# Side-chain requirements of a minibinder against a phosphorylated carbohydrates phosphatase

The target is a phosphorylated carbohydrates phosphatase from Actinomycetaceae, possibly a single domain of the protein. The site lies on a helix and neighbouring loops, and the binder is a helical protein of 90 residues. All structures and binding outcomes described here are computed, and none comes from an experiment.

Target sequence: MSLPWGILFDMDGTLTDTEKLWFQAETEVLGELGRPWRAGDEMDIIGLNLIDAATHLATMLEIDIEPAELGWMLTERVAAIGREQGMPWRPGAYEILELVARLGIPSALVTASHMAFAQLALEQAPAGTLEVAVTGDQTLIGKPDPEPYLMGIERLGVPAERTLAFEDSVHGLTSALAAGCVTVGVPLKVDISGVDGAILIDSLADVDEAFLRAVMP

Starting binder: MTPEETRKMFREMLKVVKEFFPKEDAQIIFKLALNFAFYVASGIEKGKIYSRDEYKEFLSDEIKRMGIDISEEEAEEYIDKMIEVAEKYL

Co-folded model of the target and the binder:
């Protein structure tokens, strides 16, 4: 069994538990606008894209602000928080990146997040990892469309059937599978057990060289 | 740039995007303003002031990538107005 020729990693929920940074950014920005939210209010925006989340927040908290402007404030704040505190790597995430670098396997980041935020993961990752990035500002359609993973495959310069993708979400797994990647799901908060064709694991900490060889055809 | 300055610049860029593309999807409108605002702000933070030609290239590439159907004349006017906003903050 041979190693994958390239590995594609989702960021939010997969390599990093970045919902914590988004929650902090939202709390700080809303507080500064004089409209603090209460515990539990964050559940109303889970799964929404940024502009839809900003629209919901402005409506729910009766904030007189253009939703796109709130989206800007949140993006700027989450990037600032990530820069100050570092990216919240999931258990095993930093170690799997170190492993793939030792094995000489090129890797890419494939994220819906804007490069302004995603660049923090690129900067903080082990040297020689995540050499390629596909970010939300670069895609037109995004996940679950195969577009982001097809872009990642092309930029890595490897055939899709020799690539391995890691994801935590239904949309992300669907995107990677549709692009033709061998696809591993690492659940965080969403039930992904129903996604046909994905290999499920509990944690990135379970990934070693033997696993990487075993999952490839 | 201060957070207040970047927010003001973004707001002005957003107005220009909406003026030229009032019927586009909200996500595309948001991306057009966001991407250019960050391009300008990150350049200033790095001590790099991009030339007008570099701004034109960035904005032209964004129009093409987003699949926006616009005449060459309208694209030039849009690009000039976005650059005018950026220049206020340089």
């Amino acid at each position: 069994m041979s190693l994958p020729w390239g590995i594609l990693f989702d960021m939010d929920g997969t390599l990093t538990d970045t919902e914590k940074l988004w929650f902090q950014a939202e709390t700080e920005v809303l507080g500064e606008l004089g409209r603090p939210w209460r515990a539990g209010d964050e559940m109303d925006i889970i799964g929404l894209n940024l502009i839809d989340a900003a629209t919901h927040l402005a409506t729910m908290l009766e904030i007189d602000i253009e939703p796109a402007e709130l989206g800007w404030m949140l993006t700027e704040r989450v990037a600032a928080i990530g820069r100050e505190q570092g990216m919240p790597w999931r258990p095993g995430a930093y170690e799997i990146l170190e492993l793939v670098a030792r094995l000489g396997i090129p890797s890419a980041l494939v994220t819906a997040s804007h490069m302004a935020f995603a660049q923090l993961a690129l900067e903080q990752a082990p040297a020689g990892t995540l050499e390629v990035a596909v970010t939300g500002d670069q895609t037109l359609i995004g996940k679950p469309d195969p577009e982001p993973y097809l872009m990642g495959i092309e930029r890595l310069g490897v055939p899709a059937e020799r690539t391995l993708a890691f994801e935590d979400s239904v949309h992300g797994l669907t995107s990677a599978l549709a692009a033709g990647c061998v696809t591993v799901g690492v659940p965080l908060k969403v039930d992904i057990s129903g996604v046909d064709g994905a290999i499920l694991i509990d944690s990135l900490a379970d990934v070693d060289e033997a696993f990487l060889r075993a999952v490839m055809p | 740039m201060t957070p207040e300055e970047t927010r003001k610049m973004f707001r002005e860029m957003l107005k220009v995007v909406k003026e030229f593309f009032p019927k586009e999807d909200a996500q595309i409108i948001f991306k057009l303003a966001l991407n250019f605002a960050f391009y300008v702000a990150s350049g200033i933070e790095k001590g790099k002031i991009y030339s007008r030609d570099e701004y034109k290239e960035f904005l032209s590439d964004e129009i093409k990538r987003m699949g926006i159907d616009i005449s060459e004349e309208e694209a030039e006017e849009y690009i000039d107005k976005m650059i005018e906003v950026a220049e206020k903050y340089l």

Binder helix 1 lies along the target's E66 to E76 stretch. Helix 2 crosses from the target's N49 and I51, past W72, to H114, and together with helix 3 meets the segment from G136 to L140. Each round mutates the template, meaning the best design so far, and is judged against it.

## The faces of helices 1 and 2

In round 1, once L to Q at position 14 is introduced, the binder is predicted to become far weaker. L14, on helix 1, rests against the target's E66 and A68, while the variant cannot be placed reliably on the target. A polar amide is probably a poor substitute for leucine beside a small nonpolar residue such as A68.

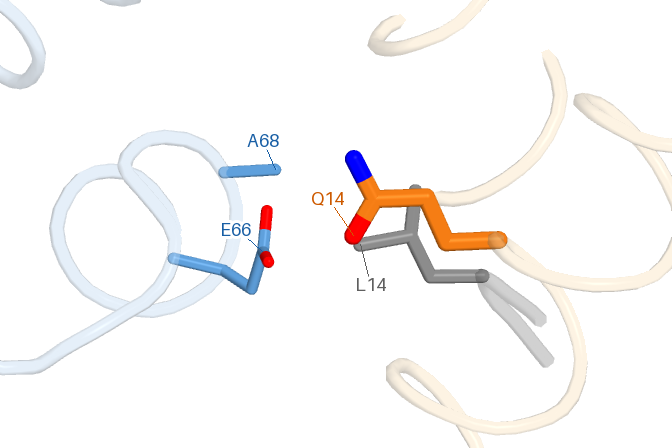
L to Q at binder position 14 beside target E66 and A68, with the old side chain gray, the new one orange and target residues blue. The close-ups each come from a single predicted structure, whose polar contacts are dashed; the description keeps to bonds found in a majority of the models.

Round 2 combines I to D at position 28 with K to Y at position 31, and the likely result is worse binding. On helix 2, I28 lies against the target's L140, whereas D28 finds no lasting partner. Y31 leans on the target's H114 and gives up the hydrogen bonds from K31 to the backbone of G136 and T139. Binder N35 also loses its bond to the target's D137 backbone. Either mutation could be responsible.

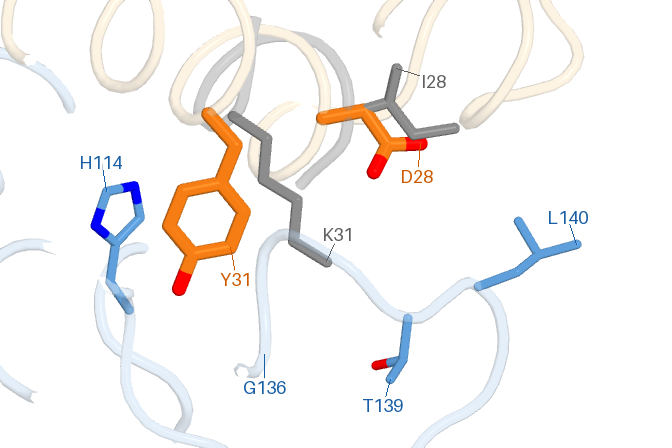
K to Y at binder position 31 and I to D at position 28, with target H114, G136, T139 and L140.

Under the mutations of round 3, F to N at position 30, F to Y at position 38, R to V at position 65 and M to E at position 66, predicted affinity falls sharply. In the template, F30 meets the target's L50, A68 and G71, and F38 covers W72, T75, H114 and A116. On helix 3, R65 bonds to the target backbone and M66 grazes L140. The variant has no dependable binding mode. Removing the F30 ring from nonpolar surroundings is a plausible cause, but no mutation is isolated.

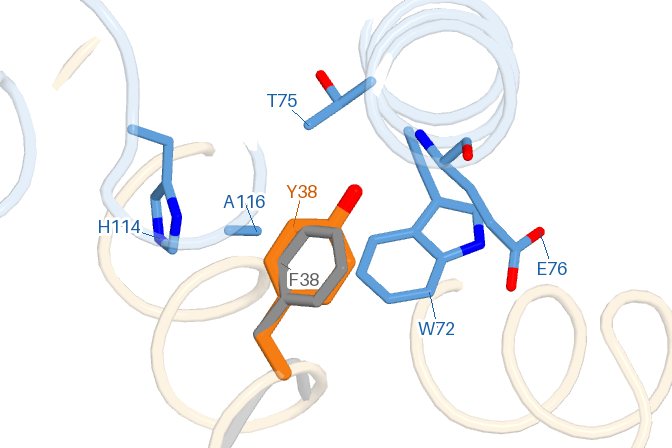
F to Y at binder position 38, with the variant laid onto the earlier design's pose, near target W72, T75, E76, H114 and A116.

## The edge around target D137

In round 4, the binder bearing R to L at position 65 is predicted to engage the target more tightly than the template does. R65 hydrogen-bonds to the backbone of the target's D137 and Q138, and L65 keeps only the close contact with Q138. Those bonds therefore appear dispensable, perhaps because leucine is less costly to immobilise and strip of water than arginine. This variant becomes the template.

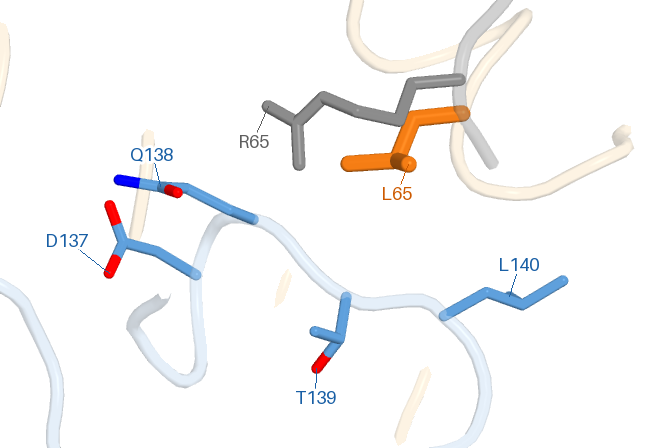
R to L at binder position 65, with target D137, Q138, T139 and L140.

Round 5 tests N to L at position 35, and the computed verdict is a severely impaired binder. N35, on helix 2, hydrogen-bonds to the target's H114 and the D137 backbone. Leucine touches both residues but can bond to neither, and the link from binder K31 to the target's T139 also disappears. Since the two side chains are similar in size, the loss probably reflects unsatisfied polar groups.

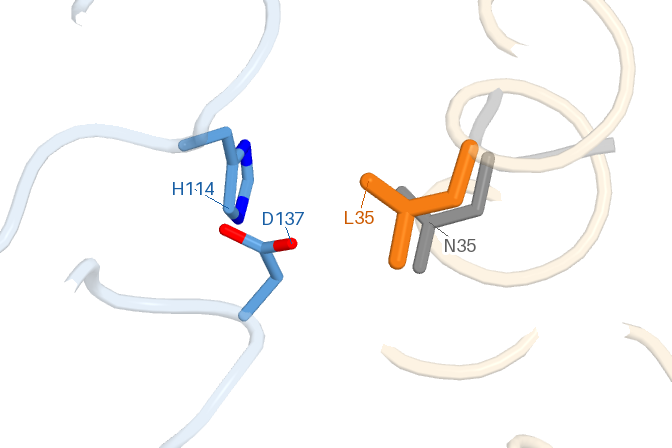
N to L at binder position 35, with target H114 and D137.

With K to H at position 31 in round 6, the modelled binder becomes weaker. K31 reaches the backbone of the target's T139, while H31 makes no persistent contact. A new salt bridge from binder E45 to target R83 does not compensate. Together with round 2, this suggests that lysine's long, flexible amine reaches backbone oxygens that these rings cannot.

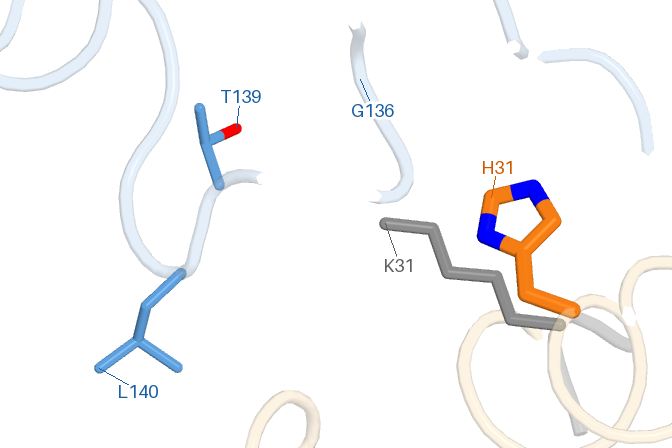
K to H at binder position 31, with target G136, T139 and L140.

For E to D at position 62 in round 7, the prediction is essentially no change. Both acids only brush the target's D137 from helix 3, so shortening the side chain alters little. The template keeps E62.

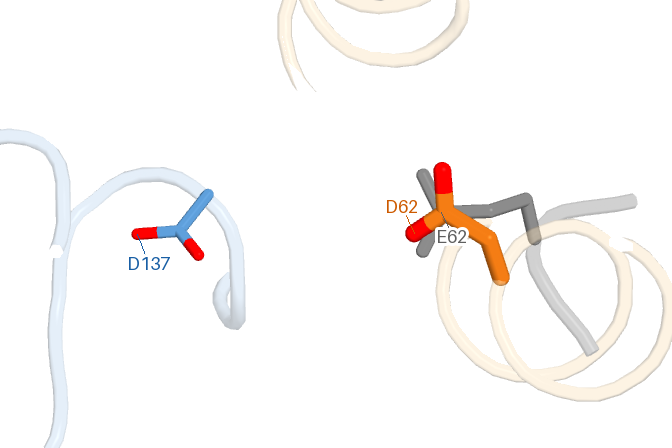
E to D at binder position 62, with target D137.

## Across the binding face

Round 8 introduces T to Y at position 6, F to M at position 10, Q to V at position 27 and F to I at position 30, and expected affinity drops steeply. In the template, T6 bonds to the target's E76, F10 lies against A68, E69 and W72, Q27 bonds to N49, and F30 sits between the L50 and A68 regions. No reliable complex emerges for the variant. Both aromatic rings and both polar partners change together, so blame cannot be divided.

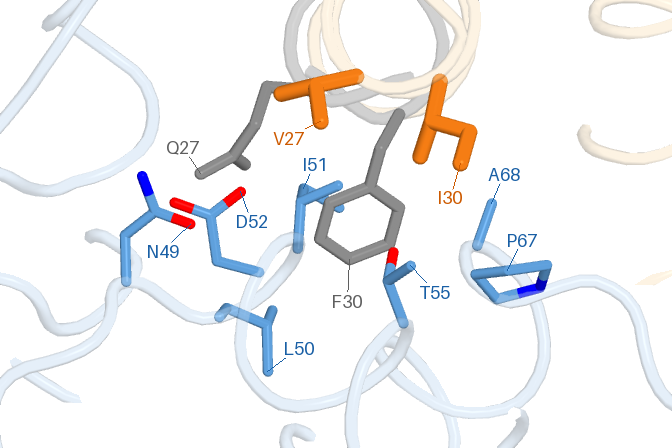
F to I at binder position 30 and Q to V at position 27, with target N49, L50, I51, D52, T55, P67 and A68.

The round 9 binder, bearing T to P at position 6, K to L at position 18, E to I at position 62 and M to Q at position 66, is predicted to hold the target much less tightly. P6 still touches the target's W72 but has no hydroxyl for E76, and proline may disturb helix 1. L18 forfeits the salt bridge to the target's E66, and I62 makes no stable contact. A new bond from binder Q66 to the target's T139 backbone does not rescue the combination.

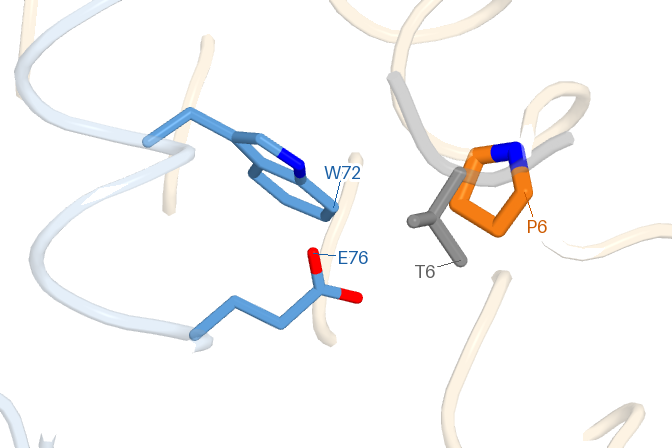
T to P at binder position 6, with target W72 and E76.

Round 10 pairs R to K at position 7 with L to V at position 65, and the model returns a heavily impaired binder. R7 forms a salt bridge with the target's E69 and lies against M73. K7 contacts W72 instead, and binder T6 loses its bond to E76. The shorter V65 only skims the target's Q138 and L140. Both mutations conserve chemical class, so reach and shape seem to matter at one position at least.

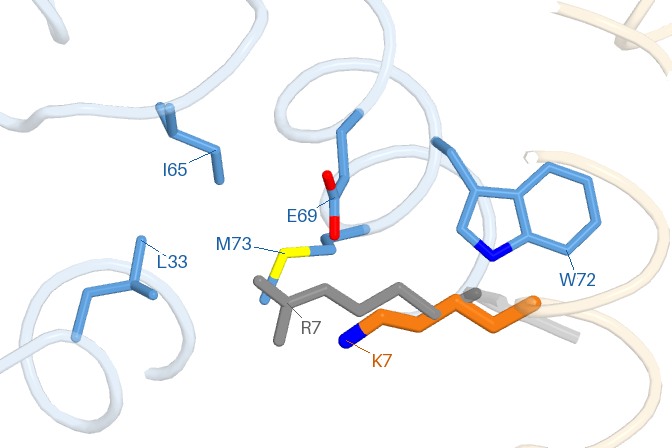
R to K at binder position 7, with target L33, I65, E69, W72 and M73.

When round 11 introduces N to Y at position 35, the binder is expected to weaken. The ring settles against the target's H114 and F117, but the asparagine's hydrogen bonds are gone, as is the bond from binder K31 to T139. The penalty is milder than with leucine, possibly because aromatic contact repays part of the loss.

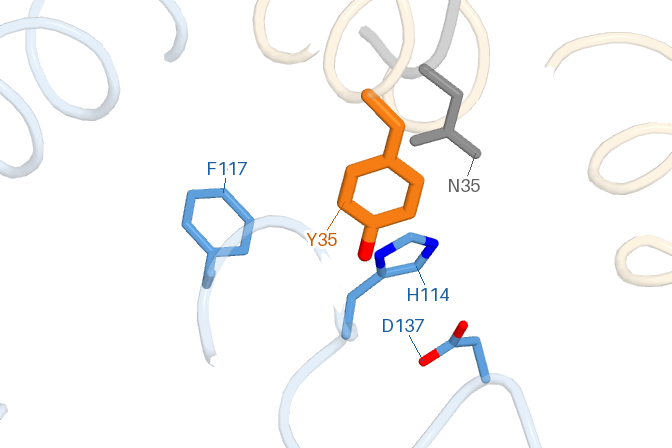
N to Y at binder position 35, with target H114, F117 and D137.

## Around target W72 and H114

Round 12 brings Q to E at position 27 and F to W at position 38, and better binding is the likely result. E27 preserves the hydrogen bond to the target's N49 and the contact with I51. W38 keeps the target's W72, H114 and A116 but leaves T75, which binder L34 now touches, while binder L65 gains T139. The larger ring may fill this surface better, although the mutations are not tested separately. Both enter the template.

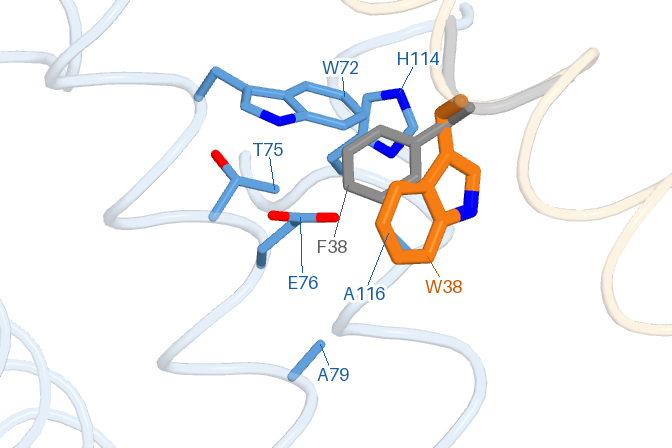
F to W at binder position 38, with target W72, T75, E76, A79, H114 and A116.

Under A to K at position 41, E to Q at position 62, M to L at position 82 and E to D at position 84, in round 13, computed affinity rises. Where A41 has no regular partner, K41 extends from helix 2 along the target's W72 to form a salt bridge with E76. Binder W38 also gains T75, E76 and A79. Q62 remains marginal, and positions 82 and 84, on helix 4, make no steady contact. K41 is the most visible explanation, though unproven, and all four mutations are carried forward.

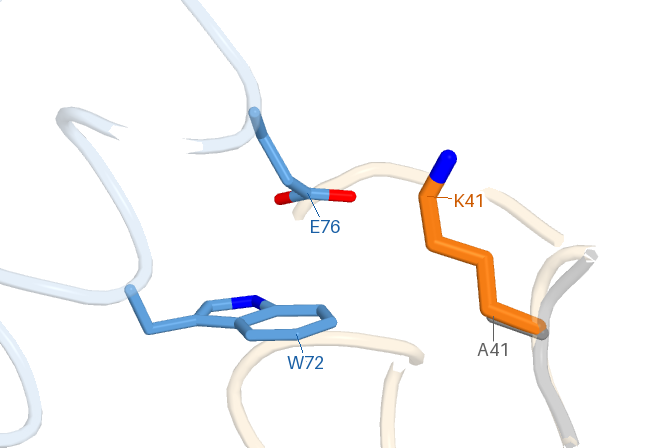
A to K at binder position 41, with target W72 and E76.

In round 14, the binder bearing T to S at position 6 is modelled to engage the target about as tightly as the template. Serine retains the hydrogen bond to the target's E76 and adds one to W72, while binder L65 loses T139. The threonine methyl thus seems unnecessary, but T6 stays.

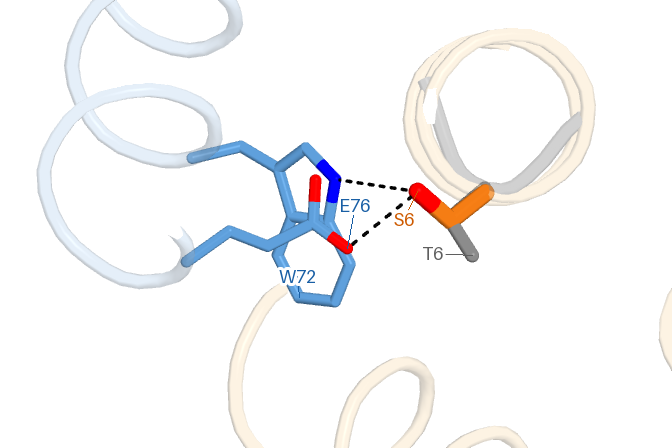
T to S at binder position 6, with target W72 and E76.

Round 15 joins F to V at position 10 with N to H at position 35, and the predicted verdict is a greatly impaired binder. V10 keeps the target's W72 but no longer reaches A68 or E69, and binder T6 loses its bond to E76. H35 bonds to the target's D137 and touches Q138, but abandons H114. Either change could account for the decline, and neither is kept.

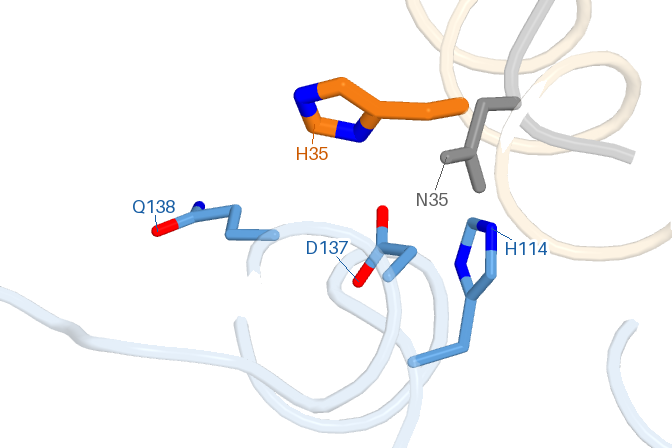
N to H at binder position 35, with target H114, D137 and Q138.

## What the target asks of a binder

The best design is the template from round 13, which accumulates the mutations of rounds 4, 12 and 13. Its modelled interface is confident, and it is predicted to bind far better than the starting binder.

Final binder: MTPEETRKMFREMLKVVKEFFPKEDAEIIFKLALNFAWYVKSGIEKGKIYSRDEYKEFLSDQIKLMGIDISEEEAEEYIDKLIDVAEKYL

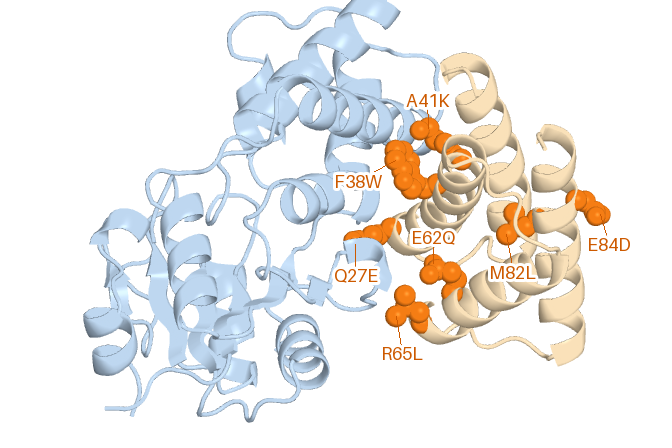
The whole final complex, with the target pale blue, the binder pale orange and side chains that differ from the start as orange spheres.

The predictions favor a hydrophobic centre over the target's A68 and W72, formed by binder F10, L14, F30, L34 and W38. Polar glutamine at position 14 is strongly disfavored. Smaller side chains at positions 10 and 30 also accompany large predicted losses, although only in combination with other mutations.

Around this centre, the favored design answers the target's acids with binder R7 and R11 at E69, K18 at E66, and K41 at E76. A small hydroxyl residue, threonine or serine, suits binder position 6, and E27 maintains the bond to the target's N49.

Near the target's H114 and D137, the predictions favor asparagine at binder position 35 and lysine at position 31, and replacements that break their hydrogen bonds are best avoided. Binder position 65, by contrast, fares better with leucine against the target's Q138 than with a hydrogen-bonding arginine, while position 62 appears to contribute little.